Researcher: The target is an RNA polymerase sigma subunit from Bacillales, possibly just one domain of it: MAGRPFTRGGFIIGVPKLSEPKQVRLLLSDIHALQARANSGDYTAVDVLVDLGAAIKQANLTRRQREALHYVYVRDMTQSAAAAEMGSRQQRVADYVAGAEQKIADVYYYWAGHKEGYDV

The starting design is an 89-residue minibinder: FENEVTILGPLEDVYDIAKALLRAELKKTSDGKASRRQKERLAKAAAKEYGRQNAAKIKATMTEGEAQQNINLAEKLAYTMIEKMLAAR

Here is the predicted structure of the unmutated complex.
């Protein structure tokens, strides 16, 4: 696990891998470990988090999609527990999560074609 | 009632703040460059503004130590975002 491609300096160059929603899911599931590494001065983790933040910003997630990602990946809740928090059913949360992961993957796919991640 | 600050929110909020501060700084220079010292100053300013904008949520959801770590992370994120924005110009 420590040697995963996402934690080595290939994440930016490895954008085609993150253009698949399954790879975005794996990245999000690792978010607490990335944050802990960034807090301890690991600038590879900082770089990954910065790119993830830019991708989430450009993905234009709905409020419900953001909430679903928060409960599932930040709070580490099951989708059923997240559904209870959101006043929804588990299948609806699964749809929010899958839709959010696809939107984020689409941003990484766009970047692979344009080589652009940021505007000023 | 939800007053929790998430890593996803800070990632987006810091991005917007850093972008706005960088744009303002670049209006002062004709060549679109920023020194390392200028980037450090902008990153600190971005983290301060992030903390100000989120003060109520941070206070409600974090210990003082956790809040300081959150602000320190925001500064690291802002610096790296600024570098990536400059490289993209």
């Amino acid at each position: 696990m420590a040697g995963r491609p996402f934690t080595r300096g290939g994440f930016i160059i490895g954008v085609p891998k993150l253009s698949e929603p399954k790879q975005v899911r794996l990245l999000l599931s690792d978010i607490h470990a990335l944050q802990a590494r960034a807090n301890s001065g690991d600038y590879t983790a900082v770089d990954v988090l910065v790119d993830l933040g830019a991708a989430i910003k450009q993905a234009n997630l709905t409020r419900r999609q953001r909430e679903a990602l928060h409960y599932v990946y930040v709070r580490d809740m099951t989708q059923s527990a997240a559904a209870a928090e959101m006043g929804s059913r588990q299948q609806r949360v699964a749809d929010y999560v899958a839709g959010a992961e696809q939107k984020i993957a689409d941003v990484y796919y766009y970047w692979a074609g344009h080589k652009e991640g940021y505007d000023v | 009632f939800e007053n929790e600050v998430t890593i996803l929110g800070p990632l987006e909020d810091v991005y917007d703040i850093a972008k706005a501060l960088l744009r303002a700084e670049l209006k002062k220079t004709s060549d679109g460059k920023a020194s390392r010292r200028q980037k450090e100053r902008l990153a600190k300013a971005a983290a301060k503004e992030y903390g100000r904008q989120n003060a109520a949520k941070i206070k409600a959801t974090m210990t003082e130590g956790e809040a300081q770590q959150n602000i320190n992370l925001a500064e690291k994120l802002a610096y790296t975002m600024i570098e990536k924005m400059l490289a993209a110009r």

Where do they meet?

Modeller: Binder helices 1 and 3 lie against a mostly helical surface. Helix 1 sets I7, L8, L11 and Y15 against target residues including I31, V74, L49 and A54. Helix 3 covers the target's V46 and V50, and its K84 forms salt bridges with target D47 and D51. Both helices reach the target's tail, Y118 to V120. All structures and binding effects here are computed with a model, not measured.

Researcher: What does the candidate L8Y/Q69T/L73H do?

Modeller: Predicted binding is far weaker, and the model cannot place the binder reliably. Originally, binder L8 rests against target L69 and V74, Q69 grazes target N39, and L73 meets target Q35. Replacing leucines with more polar rings may spoil the fit, but no substitution can be blamed individually.

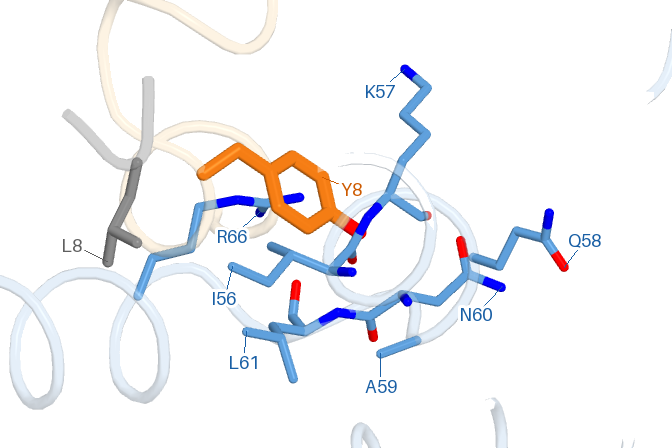
L8Y laid onto the earlier pose near target I56, L61 and R66, with the old side chain gray, the new one orange and target residues blue. These views use one predicted model apiece and draw its polar contacts as dashes; only those that persist from model to model count as bonds in the text.

Researcher: What about K76I, on helix 3?

Modeller: It comes out behind in the prediction. Isoleucine touches target V46 just as lysine does, and binder L8 and L73 even gain contacts, so the contacts don't explain the drop. The lost positive charge may matter on a target helix that carries D47 and D51.

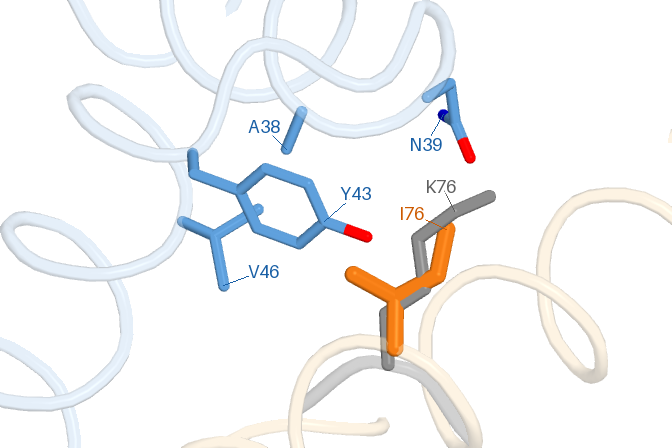
K76I beside target A38, N39, Y43 and V46.

Researcher: And T6I/I7H/K84W?

Modeller: Predicted affinity falls sharply, with no dependable binding arrangement. In the starting design, T6 lies against target H70 and V74, and I7 against target I31 and Q35. Tryptophan cannot reproduce K84's salt bridges, a plausible cost, though the other substitutions could contribute.

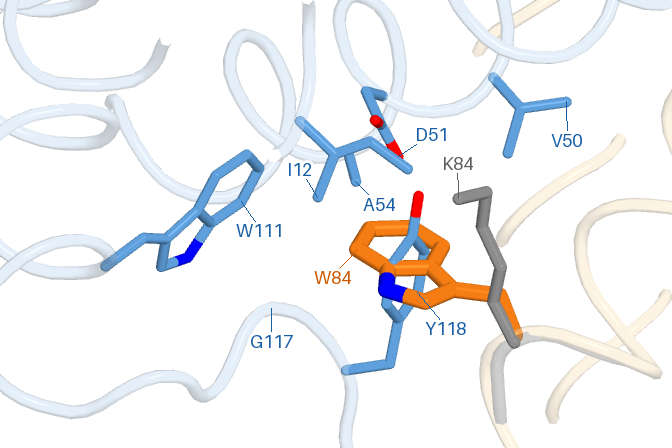
K84W laid onto the earlier pose near target V50, D51 and Y118.

Researcher: How does T6L/Q69L/K84V fare?

Modeller: It is computed to be highly unfavorable, and its placement is uncertain too. All the new side chains are nonpolar, and valine offers neither charge nor reach toward target D47 and D51. Its share of the loss is unknown.

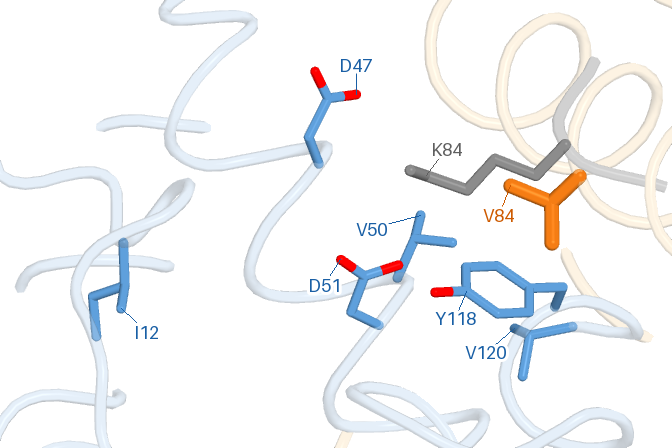
K84V with target D47, V50, D51 and Y118.

Researcher: Take K84W/M85F/R89V, near the binder's C-terminus.

Modeller: That is predicted to impair binding severely, again leaving no trustworthy complex. Beforehand, binder M85 sits against target Y118 and V120, and R89 only brushes V120. Losing K84 is the common thread with the previous two candidates, which points toward its salt bridges without proving it.

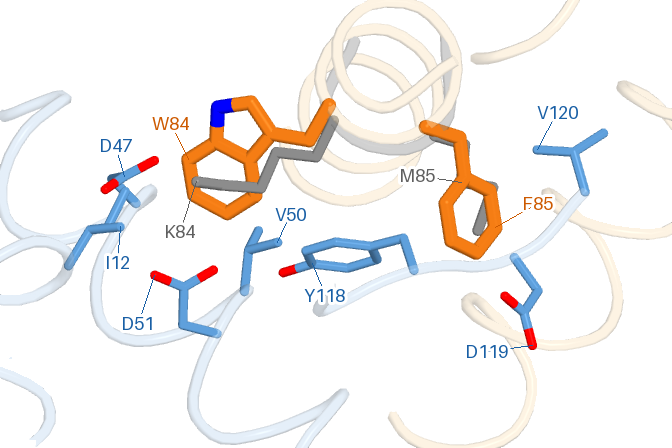
K84W/M85F laid onto the earlier pose near target D47, D51, Y118 and V120.

Researcher: What happens with L22Q, on helix 1?

Modeller: Predicted binding is much weaker. Leucine rests against target V120, whereas polar glutamine hardly reaches it. Binder K19, M85 and A88 also lose contacts with the target's tail, so the substitution appears to loosen that whole end of the interface.

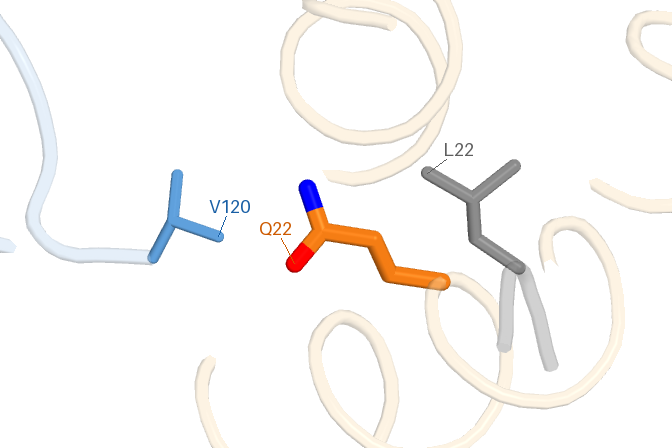
L22Q beside target V120.

Researcher: And I7M, near the start of that helix?

Modeller: Predicted affinity is essentially unchanged. The side chain trades target I31 and Q35 for I56 and L69, so flexible methionine seems to find comparable hydrophobic company. Binder K19 gains a salt bridge to target D119, while T6 leaves target H70. The starting sequence remains the working design.

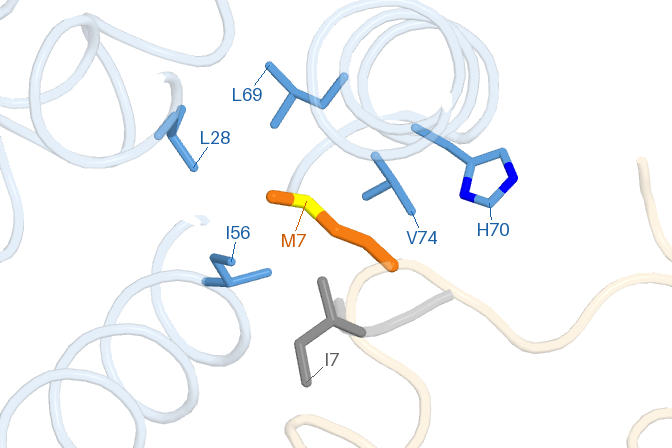
I7M near target I56, L69 and V74, with the old binder laid onto the new pose.

Researcher: What of E2P/L73R/K76I?

Modeller: It comes out far behind in the prediction. Binder position 2 loses its faint touch on target Y71, position 73 shifts from target Q35 to N39, and position 76 lets go of target V46. Binder E4 also loses its salt bridge to target R75. K76I is unfavorable alone, but the larger drop suggests that the other substitutions add to it.

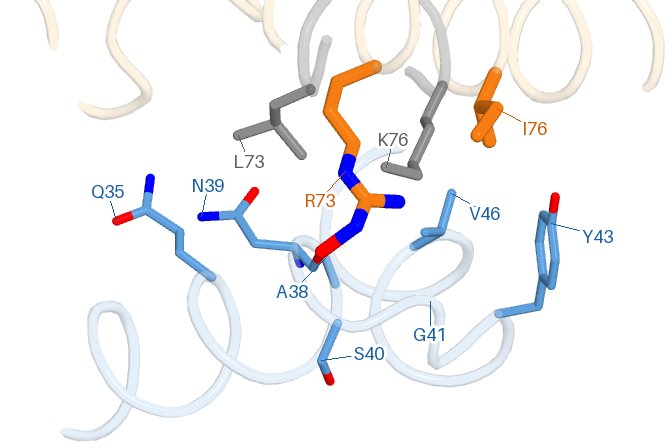
L73R/K76I with target Q35, N39, Y43 and V46.

Researcher: What does M85F do alone?

Modeller: Predicted binding is stronger. Phenylalanine keeps methionine's contacts with target Y118 and V120 and adds D119, while binder Y15 gains a hydrogen bond to the backbone of target G117. A broad, rigid ring probably supports the tail better. The earlier loss with K84W/M85F/R89V therefore seems to involve the accompanying substitutions. M85F enters the working design.

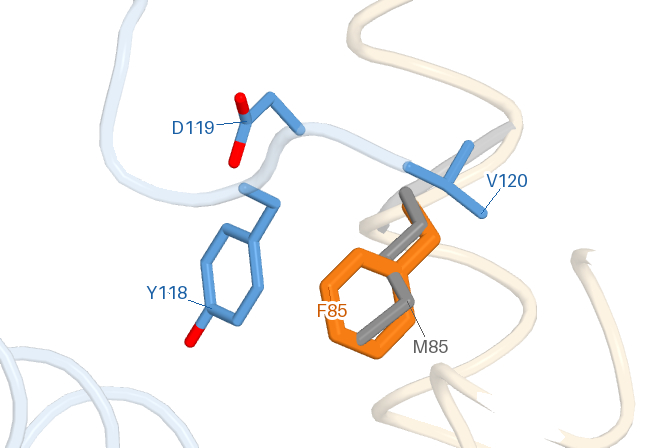
M85F against target Y118, D119 and V120.

Researcher: From there, what about F85Y?

Modeller: Predicted affinity drops steeply. Tyrosine retains only target Y118. Helix 1 shifts as well: binder Y15 moves from target A54 toward L49, V50 and G53, and binder L11 loses its hold on L49 and G53. The added hydroxyl may be hard to accommodate where the plain ring fits.

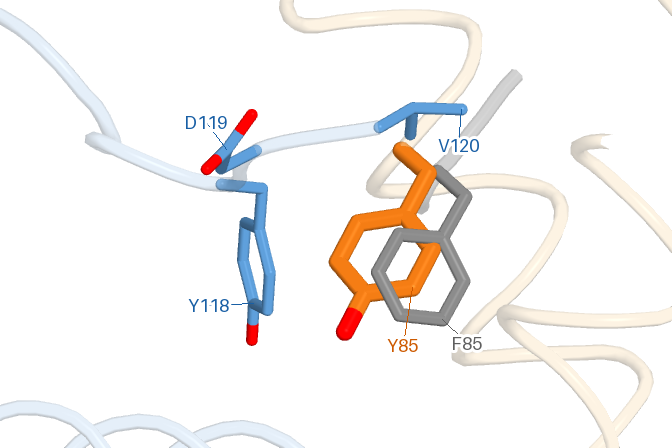
F85Y with target Y118, D119 and V120.

Researcher: How about K76E?

Modeller: It is computed to be strongly unfavorable. In the working design, lysine lies along target Y43 and V46; glutamate only skims A38 and V46, and binder L77 loses target V50. Repulsion from the target's nearby aspartates would fit, since reversing the charge costs more than removing it with isoleucine did.

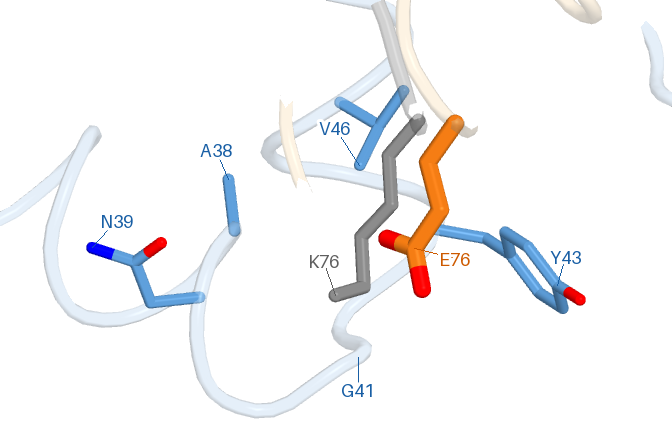
K76E near target A38, Y43 and V46.

Researcher: And E64P, in helix 3?

Modeller: The prediction stays about level. Neither glutamate nor proline makes lasting contact with the target. Proline often disrupts helices, but this position seems to tolerate it. The substitution is not carried forward.

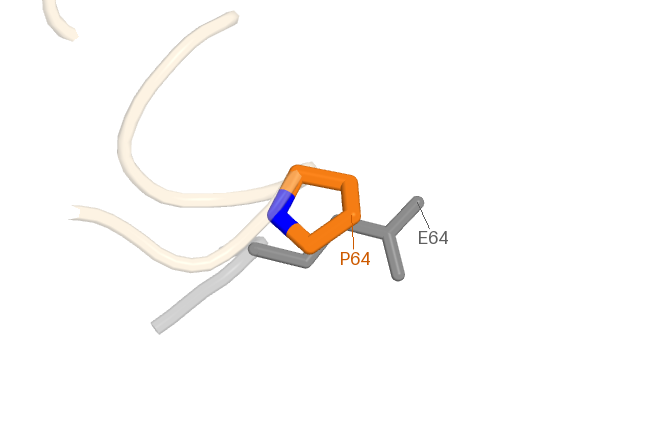
E64P, with no target residue close enough to draw.

Researcher: What does L73I/K84M/F85L give?

Modeller: Much weaker predicted binding, with no well-defined placement. The substitutions affect L73's contact with target A38, K84's salt bridges and F85's contact with the tail. Methionine resembles lysine in length but lacks its charge, which may matter, although the effects cannot be separated.

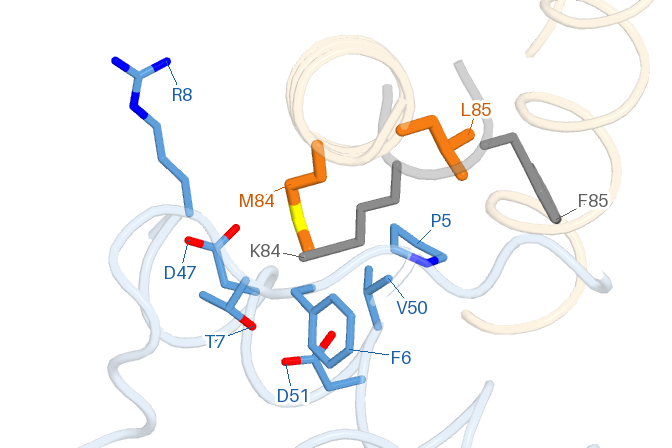
K84M/F85L with target residues including F6, R8, D47 and D51.

Researcher: What about K76D?

Modeller: It is predicted to impair binding greatly, and the model finds no convincing arrangement. Aspartate is negative and probably too short to lie along target Y43 and V46 as lysine does. That agrees with the glutamate result.

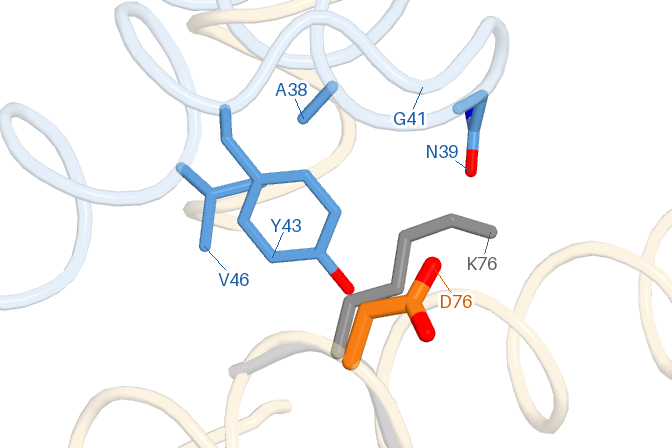
K76D laid onto the earlier pose near target N39, Y43 and V46.

Researcher: How does V5P/L22I/R89K compare?

Modeller: It comes out behind in the prediction. Proline at binder position 5 keeps the backbone hydrogen bond to target R66 and exchanges target H70 for R63. K89 meets target V120 as arginine does, but I22 makes only glancing contact there. That echoes L22Q, without isolating the cause.

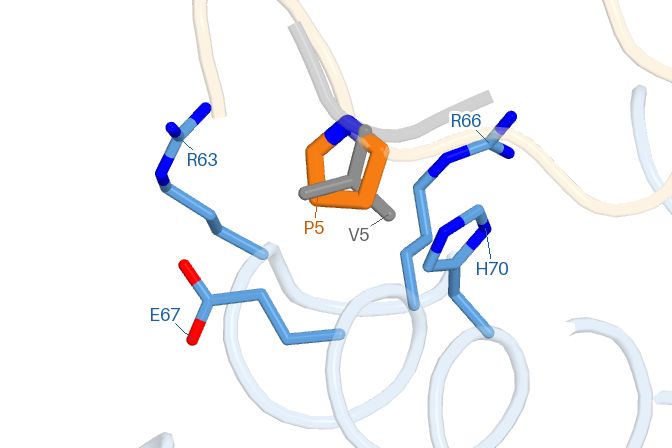
V5P beside target R63, R66, E67 and H70.

Researcher: And F85L by itself?

Modeller: Predicted affinity falls. Leucine still touches target Y118, D119 and V120, but binder Y15 loses its hydrogen bond to target G117. Reaching the same neighbors is apparently not enough; the flat ring may fit them more closely.

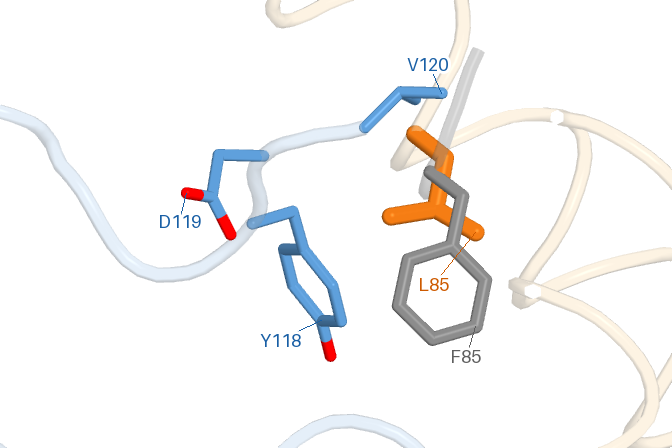
F85L against target Y118, D119 and V120.

Researcher: What happens with Y15A, on helix 1?

Modeller: Predicted binding is far weaker. Tyrosine spans target A54, K57 and Y118 and hydrogen-bonds to the G117 backbone, while alanine holds none of these. Binder L11 and F85 lose contacts too, suggesting that this large side chain braces the target's helix and tail together.

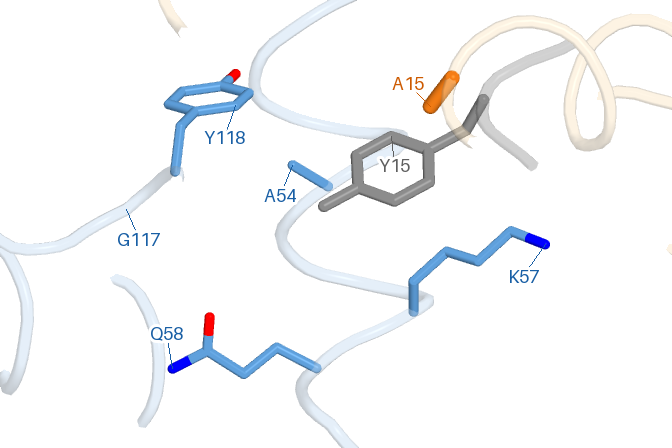
Y15A with target A54, K57, G117 and Y118.

Researcher: What about A56G/K76M/F85M?

Modeller: The combination is computed to be unfavorable. Binder position 56, in helix 2, stays off the target. M76 keeps target Y43 and V46 and adds G41, but carries no charge. M85 gives up target D119, and binder Y15's hydrogen bond disappears. Undoing M85F probably contributes, and the other substitutions may as well.

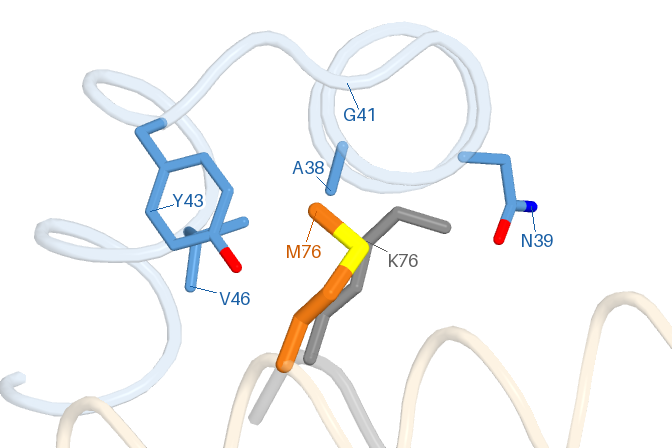
K76M near target G41, Y43 and V46.

Researcher: And P10I/Y50F/R89Q?

Modeller: Predicted affinity rises greatly, and this becomes the working design. The contacts don't explain it. Binder positions 10 and 50 have no persistent target contact before or after, and position 89 loses target V120. Binder L22 also leaves V120, F85 leaves target D119, and Y15 loses its hydrogen bond, so those contacts are not essential in the model. Replacing proline might steady helix 1, and F50 might alter the binder's own packing, but no substitution can be credited separately.

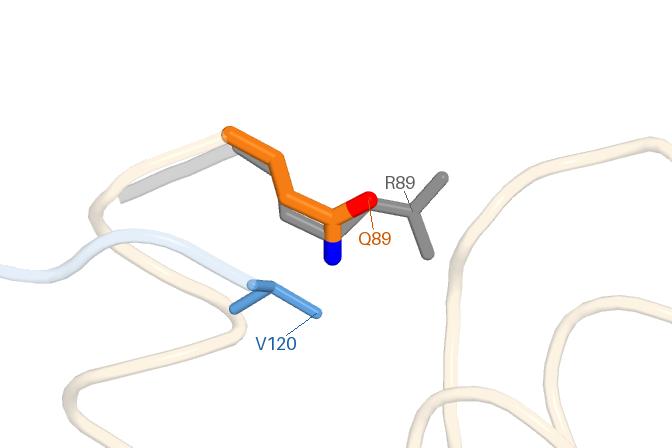
R89Q near target V120.

Researcher: Which design is best overall?

Modeller: The one carrying P10I/Y50F/M85F/R89Q, with much stronger predicted binding than the start and a confidently modelled interface: FENEVTILGILEDVYDIAKALLRAELKKTSDGKASRRQKERLAKAAAKEFGRQNAAKIKATMTEGEAQQNINLAEKLAYTMIEKFLAAQ

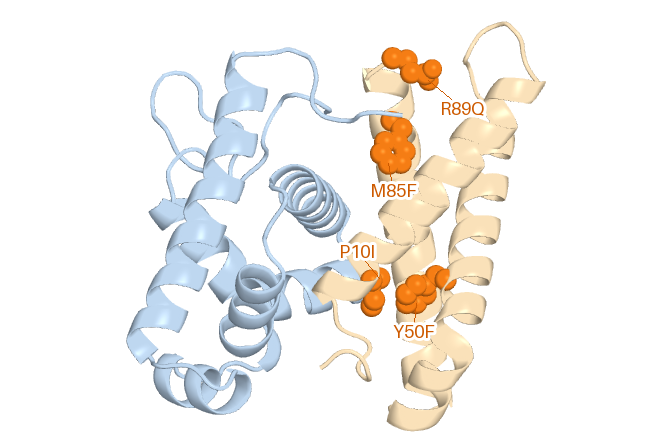
The final complex, with the target pale blue, the binder pale orange and side chains that differ from the start as orange spheres.

Researcher: What does this target want from a binder?

Modeller: The predictions favor hydrophobic coverage of its helices, held here by binder I7, L8, L11, L77 and M81, with methionine tolerated at 7. They favor a large side chain, here tyrosine, at binder position 15, reaching target A54, K57 and Y118. At binder position 85, facing target Y118 and V120, phenylalanine is preferred to methionine, leucine and especially tyrosine.

They also favor lysine at binder position 76, along target Y43 and V46, and probably at 84, opposite target D47 and D51, though K84 never changes alone. Leucine is the safer choice at binder position 22, even without a final contact. Positions away from the interface deserve attention too, since the large gain comes with substitutions that make no lasting target contact. The predictions argue against acidic residues at binder position 76, glutamine at 22, removing the charge at 84, a hydroxyl on the ring at 85, and trimming Y15 to alanine.